Designing a minibinder against a YlbF family regulator

The target is a YlbF family regulator from Aciduliprofundum.

Target sequence: MTKEDILNKAKELGKALKESDEYKELVEAEKALNEDEETQKLLNDYNAKAQEIQLRQMTGENVNDSMMELQDLEKKIMDSESMKKYSQAEKNFKELIESANQAIVDAMEEEEQKE

Starting binder: LSFLFLGYLVAFNQLLRELVPENGVDPAIYPELARITQDIARGIDESVRRRIREEGLSEEEARRVERRGYFELEFHLDNILRDFRAYLRARRRR

The two are predicted to dock like this:
């Protein structure tokens, strides 16, 4: 079996993954997040606060109050329905990828066991 | 700019917050892991933005480039998480 044949099989796997319910749900969740302006504002606030904290830590400043604010932003973001949907869809697709990787390992070990 | 990147980072940081104290790891490692993941995400986002601008991509082409950048970010963060979980497993209590 050539390297090209192996790569073609990997491409077939990629196509199958795109047709999965998990991938379709992830795409829908991404669209919902991109349309949720309130959550996007919170994400922007989170990013700005995280950058502030990083800079102040490099100068040795105390950042405890800013870290608490960051944690509060995380809670608000994760309470958002679009973010909950996105987080769950991401987890589900990640688990599918991990399952596919394990199936590859299992197939390789099956032949060794028969020997 | 990329809210998908930011959403993923928030979810990833929440996962780290749950893993670090639960497994007896010094919480001081949390800011370092969060910083590294943010730097990776920022670098990928900047690369994606630069390519879209310099190549004058259509809206459809830009979305394709952004999605590929997102998969690249996911791949790097998964590797970091996998290494961290392996570290925790090596430290497991009897």
């Amino acid at each position: 079996m050539t390297k090209e044949d192996i790569l073609n099989k990997a491409k077939e796997l990629g196509k199958a993954l795109k047709e999965s319910d998990e991938y379709k749900e992830l795409v829908e969740a991404e669209k919902a997040l991109n349309e949720d302006e309130e959550t996007q504002k919170l994400l922007n606030d989170y990013n700005a606060k995280a950058q502030e904290i990083q800079l102040r830590q490099m100068t040795g400043e105390n950042v405890n109050d800013s870290m608490m604010e960051l944690q509060d932003l995380e809670k608000k973001i994760m309470d958002s329905e679009s973010m909950k949907k996105y987080s769950q869809a991401e987890k589900n697709f990640k688990e599918l990828i991990e399952s596919a990787n394990q199936a590859i390992v299992d197939a390789m070990e099956e032949e060794e066991q028969k020997e | 700019l990329s809210f998908l990147f930011l959403g993923y980072l928030v979810a990833f940081n929440q996962l780290l917050r749950e893993l670090v104290p639960e497994n007896g790891v010094d919480p001081a490692i949390y800011p370092e892991l969060a910083r590294i993941t943010q730097d990776i995400a920022r670098g990928i986002d900047e690369s994606v933005r630069r390519r879209i601008r310099e190549e004058g991509l259509s809206e459809e082409e830009a979305r394709r480039v952004e999605r590929r950048g997102y998969f690249e970010l996911e791949f790097h963060l998964d590797n970091i998480l996998r290494d961290f979980r392996a570290y925790l497993r090596a430290r497991r209590r009897r």

All structures and binding effects described here are computed predictions, not experimental measurements.

Q: Should we expect the binder substitutions Tyr8→Phe/Val10→Tyr to leave binding intact, or change it?

A: Change it for the worse, by prediction. Neither the starting design nor this helix 1 mutant can be placed reliably on the target, so contacts cannot tell us why. The starting design remains the parent, the best design so far, on which the next mutant is built.

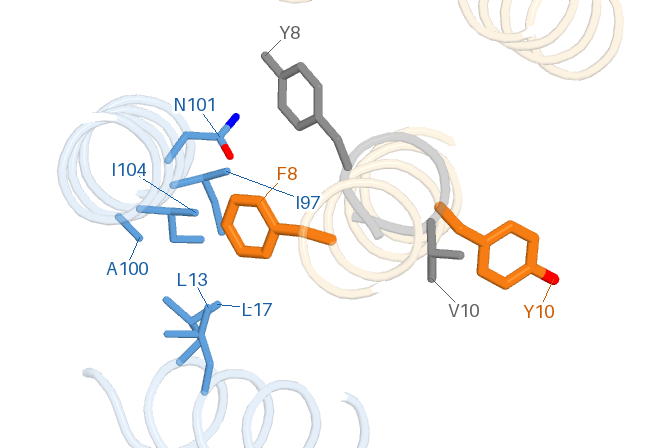
Val10→Tyr and Tyr8→Phe near target Leu13, Leu17, Ile97 and Ile104, with the old binder overlaid on the new pose, old side chains gray, new ones orange and target residues blue. Throughout, dashed lines are the polar contacts of just the one model drawn; a bond that most other predictions lack is treated as absent in the text.

Q: Is predicted binding diminished in the Phe3→Met/Leu4→Lys/Gln38→Glu/Phe71→Tyr mutant?

A: Yes, diminished. Again there is no trustworthy model of the complex to explain the result, and the parent stays.

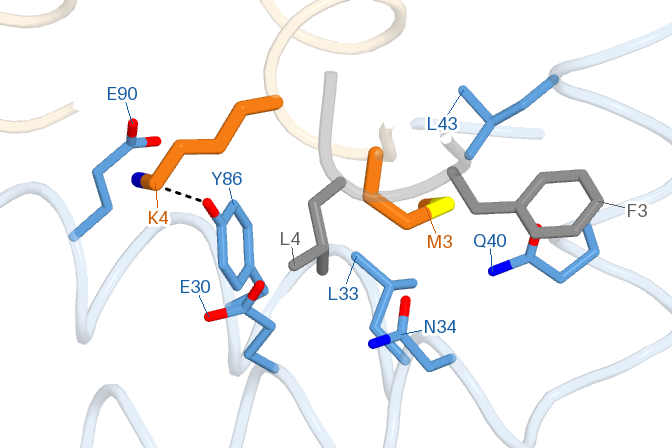
Phe3→Met and Leu4→Lys beside target Glu30, Leu33, Asn34 and Gln40.

Q: Does the Arg35→Leu/Gln38→Ile mutant retain less computed affinity than the parent?

A: No, it holds more, and it becomes the parent. The binder now takes a well-defined position. On its helix 2, Leu35 lies against target Ala50, Ile53 and Gln54, with a backbone hydrogen bond to Gln54, while Ile38 meets target Tyr46 and Ala50. Hydrophobic side chains probably suit this largely nonpolar patch better than the polar originals, though we cannot divide the credit between them.

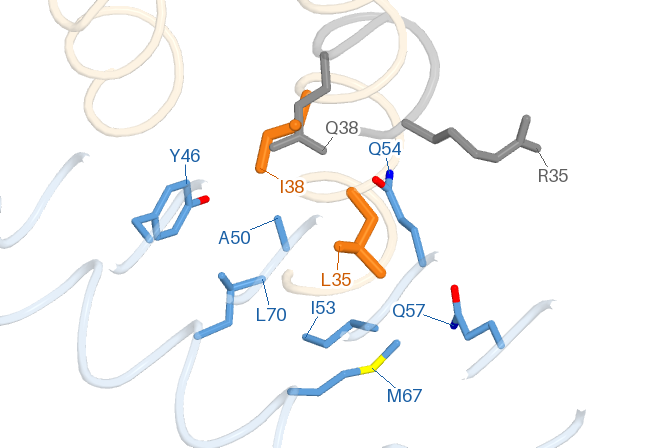
Arg35→Leu and Gln38→Ile with target Tyr46, Ala50, Ile53 and Gln54.

Q: Will Leu1→Met/Ala11→Met let the binder engage the target more strongly in the model?

A: Yes, more strongly, and both substitutions carry forward. Binder residue 1 only grazes target Asn47 either way. On helix 1, Ala11 contacts target Ser87, whereas Met11 also reaches Glu90. Hydrogen bonds appear from binder Tyr8 to target Lys94 and from binder Tyr70 to target Glu90, although Leu35 leaves target Ala50. The longer reach at position 11 is a plausible cause, but it is not tested alone.

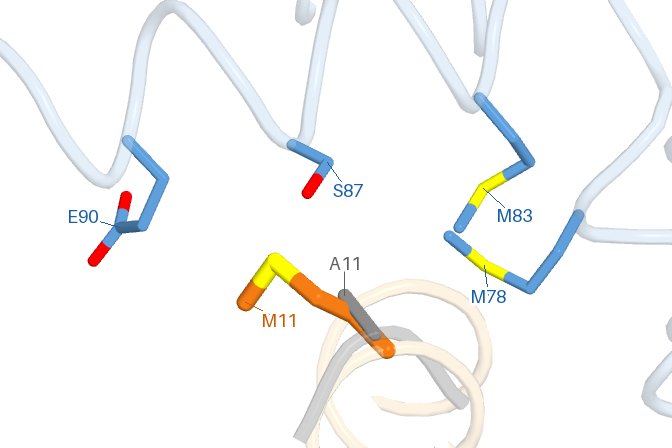
Ala11→Met among target Met78, Met83, Ser87 and Glu90.

Q: How is predicted binding affected by Phe3→Arg/Asp39→Ser?

A: Negatively, so the parent stands. Binder Phe3 rests against target Gln40, Leu43 and Asn44; arginine keeps only Gln40, to which it hydrogen-bonds. On helix 2, Ser39 lacks the hydrogen bond that Asp39 makes to target Gln54. Either loss could matter.

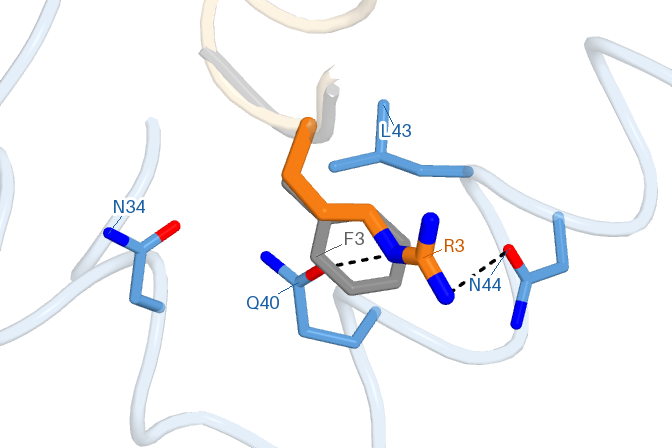
Phe3→Arg with target Asn34, Gln40, Leu43 and Asn44.

Q: Is the Gly7→Val/Gln14→Arg/Pro31→Gln/Leu35→Val mutant predicted to bind more tightly than the parent?

A: Yes, more tightly, and it is the new parent. Binder Gly7 hardly reaches target Leu33, Leu43, Met83 and Tyr86, but valine nestles against them all, apparently filling a hydrophobic hollow. Arg14 keeps glutamine's contact with target Met78 and adds target Glu74. Gln31 touches target Met67 just as proline does, and may suit a helix better. Val35 trades target Ile53, Gln54 and Met67 for Gln57. Elsewhere, binder Phe3 shifts onto target Leu33 and Asn34. The filled hollow is an attractive explanation, but the gain belongs to the whole set.

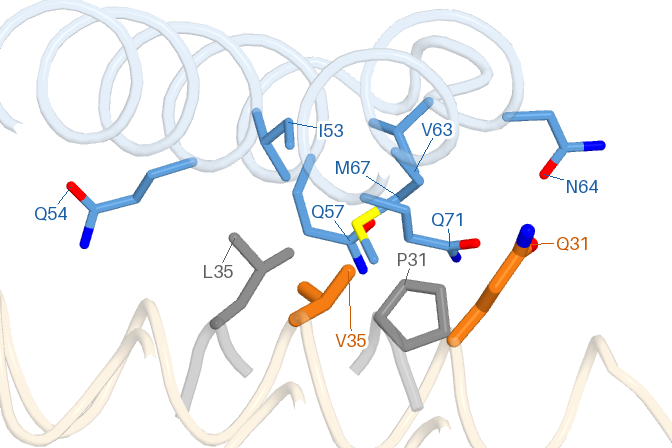
Leu35→Val and Pro31→Gln near target Ile53, Gln54, Gln57 and Met67.

Q: Should we expect Leu4→Ala/Leu6→Asn/Arg17→Ile/Glu74→Asp to leave binding intact, or change it?

A: Change it, and the prediction is far worse, so none is kept. Binder Leu6 lies across target Leu43, Tyr46 and Asn47; asparagine hydrogen-bonds to the Leu43 backbone but packs only against Asn47. Ile17 retains target Gln71 but loses arginine's salt bridge to target Glu74. The binder's own residue 74 pairs with target Lys94 either way, and position 4 has little contact to lose. Lost nonpolar packing and the broken salt bridge are the likely costs.

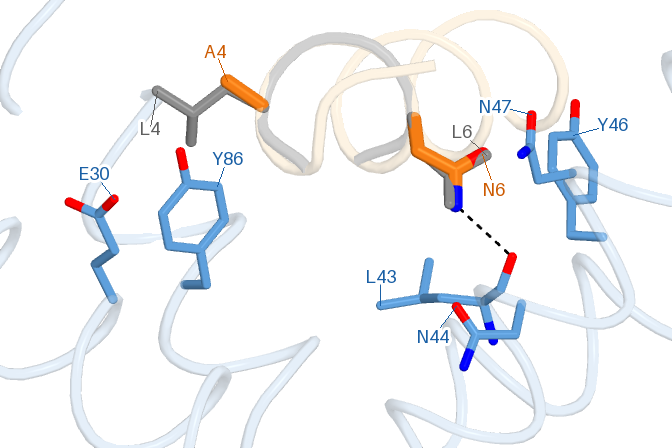
Leu6→Asn and Leu4→Ala with target Glu30, Leu43, Tyr46 and Asn47.

Q: Is modelled binding diminished in the Phe3→Arg/Arg85→Lys mutant?

A: Yes, diminished, and the parent stays. Binder Arg3 hydrogen-bonds to target Gln40 and meets Leu43, but gives up phenylalanine's contacts with Leu33 and Asn34. Neither side chain at binder position 85 has a lasting contact. Both mutants carrying Arg3 fare worse, which suggests that its hydrogen bond does not repay the loss of the ring.

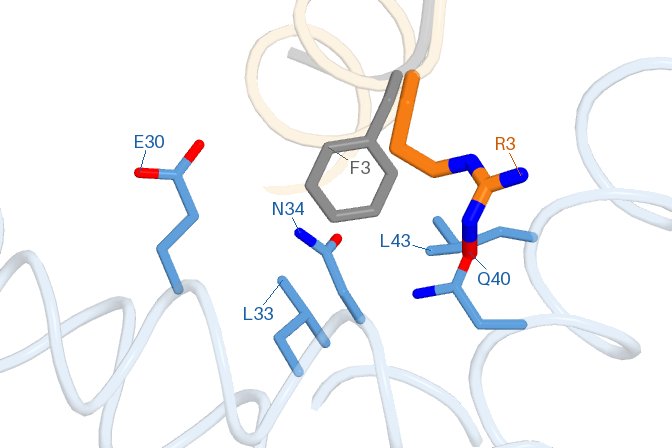
Phe3→Arg with target Leu33, Asn34, Gln40 and Leu43.

Q: Does the Leu4→Glu/Arg14→Glu/Arg42→Gln/Tyr70→Gly mutant retain less predicted affinity than the parent?

A: Yes, far less, and it is dropped. Binder Glu14 still touches target Met78 but puts a negative charge beside target Glu74. Arg42 lies along target Gln51 and Gln54 and hydrogen-bonds to the latter, whereas the shorter glutamine only skims them. Binder positions 4 and 70 lose their faint contacts. Charge repulsion, the lost hydrogen bond and a destabilizing glycine in helix 3 may all contribute.

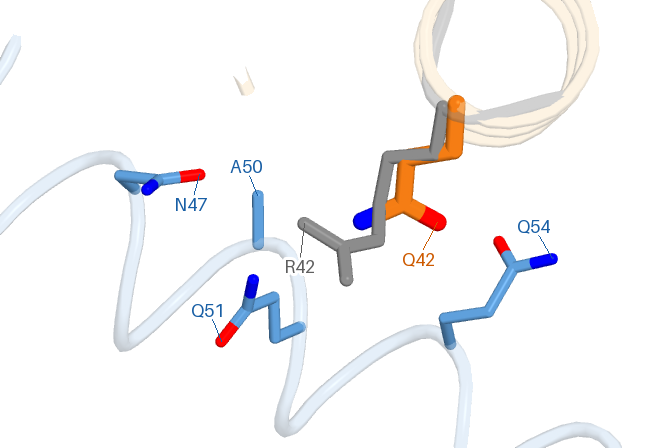
Arg42→Gln beside target Asn47, Ala50, Gln51 and Gln54.

Q: Will Leu6→Val/Gly43→Asp let the binder engage the target more strongly in the model?

A: No, about as strongly, so the parent is unchanged. Binder Val6 keeps target Leu43 and Asn47 but falls short of Tyr46. Asp43 adds a hydrogen bond to target Gln54, where glycine has no stable contact. A small loss and a small gain may cancel, or neither may matter much.

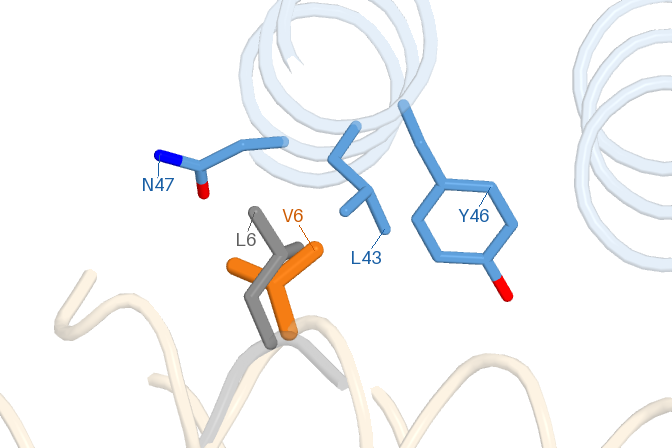
Leu6→Val with target Leu43, Tyr46 and Asn47.

Q: How is computed binding affected by Val10→Met/Arg14→Tyr/Arg17→Ser/Asp39→Ile?

A: It isn't, really, and the parent stays. Binder Met10 keeps valine's contacts with target Tyr46, Ile77 and Met78 and adds target Glu74 and Met83, while Tyr14 adds target Lys75. Against that, Ser17 loses the salt bridge to target Glu74, and binder Val7 and Met11 shed some packing. Residue 39 brushes target Gln54 either way. The salt bridge thus seems dispensable here, perhaps because new packing compensates.

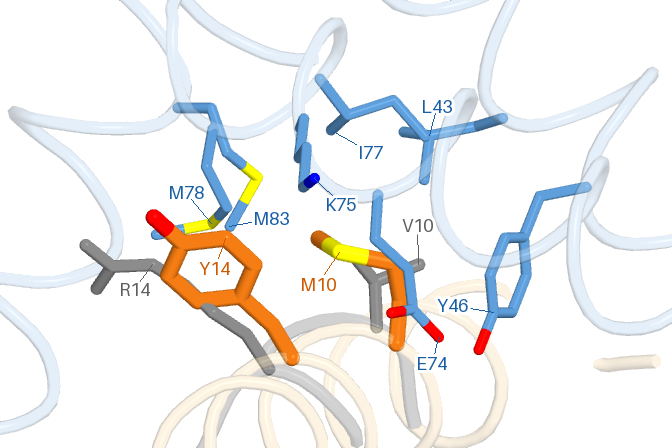
Val10→Met and Arg14→Tyr among target Tyr46, Glu74, Lys75, Ile77 and Met78.

Q: Is the Phe3→Ser/Leu6→Tyr/Leu9→Trp/Glu74→Asp mutant predicted to bind more tightly than the parent?

A: No, far less tightly, and it is discarded. The binder no longer has a reliable placement, so we can reason only from the parent. Serine removes the ring lying on target Leu33, Asn34 and Gln40, and bulky aromatics replace the leucines against target Tyr46. Helix 1 may lose an anchor and become crowded at the same time. The part played by binder Asp74 is unknown.

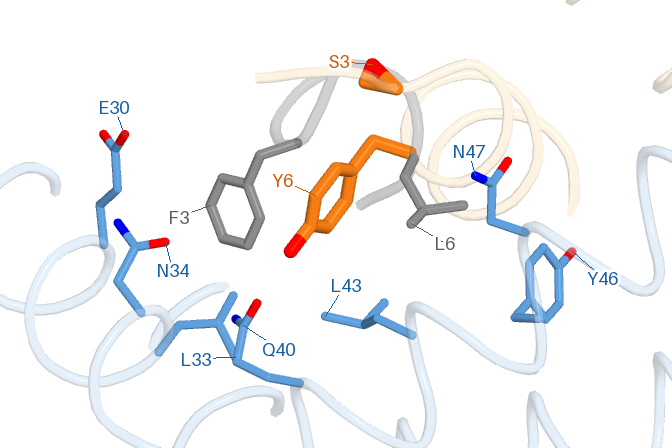
Leu6→Tyr and Phe3→Ser, overlaid on the parent's pose, near target Leu33, Gln40, Leu43 and Tyr46.

Q: Should we expect Leu4→Tyr/Tyr8→Gln/Ile38→Tyr/Tyr70→Leu to leave binding intact, or change it?

A: Leave it roughly intact, by prediction, and the parent is retained. Binder Tyr4 reaches target Glu30 and hydrogen-bonds to Asn34, while residue 8 switches its hydrogen bond from target Lys94 to Glu90. Tyr38 leaves target Ile53 but keeps Ala50, adds Gln51 and Gln54, and hydrogen-bonds to Asn47. Leu70 makes no lasting contact, and binder Leu9 and Asn13 let go of target Tyr46. The new contacts appear only to replace the old.

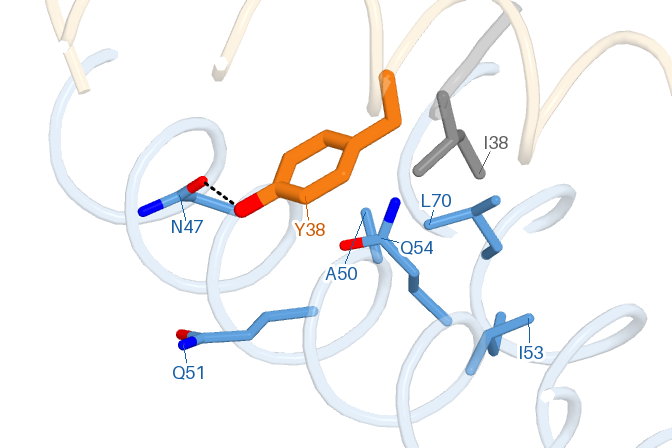
Ile38→Tyr with target Asn47, Ala50, Gln51, Ile53 and Gln54.

Q: Is predicted binding diminished in the Val7→Asn/Tyr30→Val/Ile38→Pro/Arg42→Tyr mutant?

A: Yes, greatly, and the parent stands. No dependable complex emerges, so the cause is uncertain. Asparagine would bring a polar amide into the hydrophobic hollow that binder Val7 fills, and proline could distort helix 2 where it meets target Ala50 and Ile53. Also at risk are the contacts of binder Tyr30 with target Gln71 and of Arg42 with target Gln54.

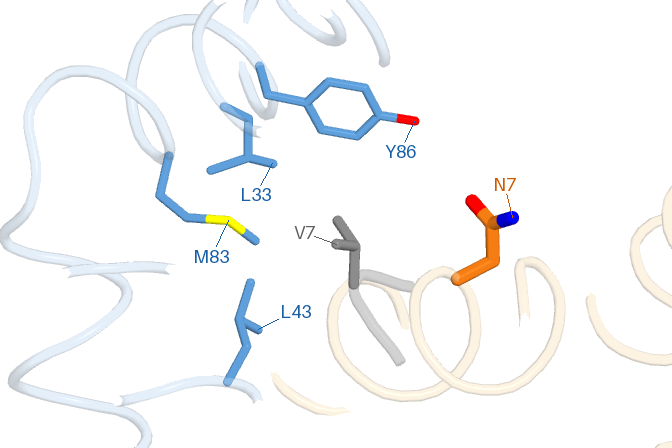
Val7→Asn, overlaid on the parent's pose, among target Leu33, Leu43, Met83 and Tyr86.

Q: Does the Met11→Val/Arg14→His mutant retain less computed affinity than the parent?

A: Yes, it retains less, and it is not kept. Binder Met11 spans target Met78, Met83, Tyr86, Ser87 and Glu90, while valine reaches only Met78. His14 preserves arginine's packing partners and adds hydrogen bonds to target Glu74. That makes the shortened residue 11 the likelier cause, though the substitutions are not separated.

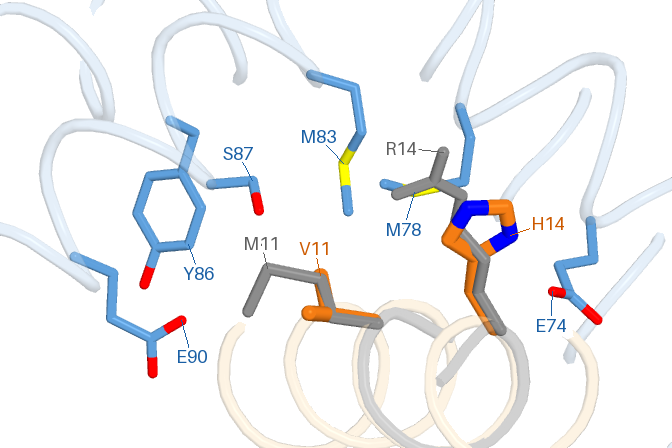
Met11→Val and Arg14→His with target Glu74, Met78, Met83, Tyr86 and Ser87.

Q: Will Ala34→Glu/Ile38→Asn let the binder engage the target more strongly in the model?

A: No, far less strongly, so the parent stays. Binder Glu34 makes fuller contact with target Met67 than alanine does, but brings its charge near target Glu74. Asn38 gives up isoleucine's fit against target Ala50 and Ile53 and merely grazes Tyr46 and Ala50. Repulsion and lost hydrophobic contact could both be responsible.

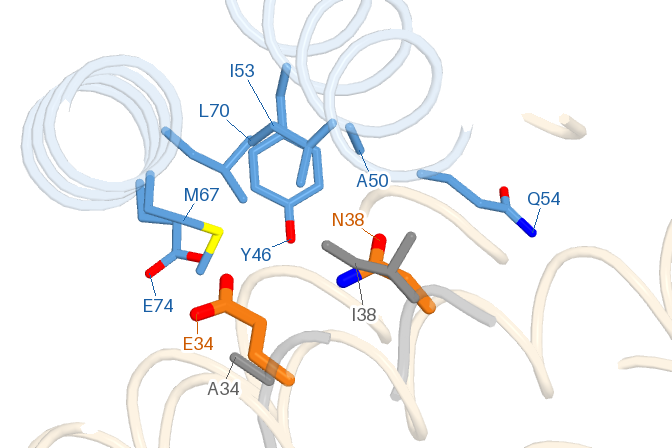
Ile38→Asn and Ala34→Glu near target Tyr46, Ala50, Ile53, Met67 and Glu74.

The best design overall carries Leu1→Met/Gly7→Val/Ala11→Met/Gln14→Arg/Pro31→Gln/Arg35→Val/Gln38→Ile. It is predicted to bind far better than the starting design, through a confidently modelled interface.

Final binder: MSFLFLVYLVMFNRLLRELVPENGVDPAIYQELAVITIDIARGIDESVRRRIREEGLSEEEARRVERRGYFELEFHLDNILRDFRAYLRARRRR

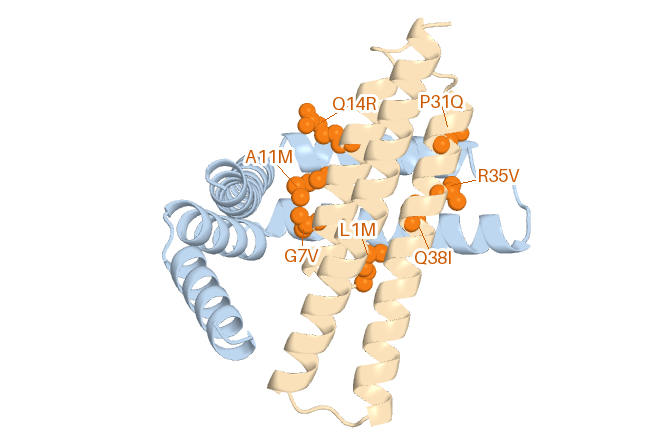
The whole final complex, with the target pale blue, the binder pale orange and side chains that differ from the start as orange spheres.

What this target wants must be inferred from substitutions made in groups. The predictions favor a nonpolar face on binder helix 1: phenylalanine at 3, leucine or valine at 6, valine at 7 in the hollow formed by target Leu33, Leu43, Met83 and Tyr86, valine or methionine at 10, and a long methionine at 11. On helix 2 they favor an aliphatic residue at 35 and a side chain at 38 that covers target Ala50, either isoleucine or, in the combination tried, tyrosine.

Around this core, the favored design pairs binder Arg17 with target Glu74, binder Arg42 with target Gln54, and binder Tyr8 and Glu74 with target Lys94, although positions 8 and 17 appear replaceable when other contacts are gained. The predictions disfavor mutants with acidic residues at binder 14 or 34, close to target Glu74, and those with arginine or serine at 3, a short side chain at 11, bulky aromatics at both 6 and 9, proline at 38, or asparagine in place of the hydrophobic residues at 6, 7 or 38.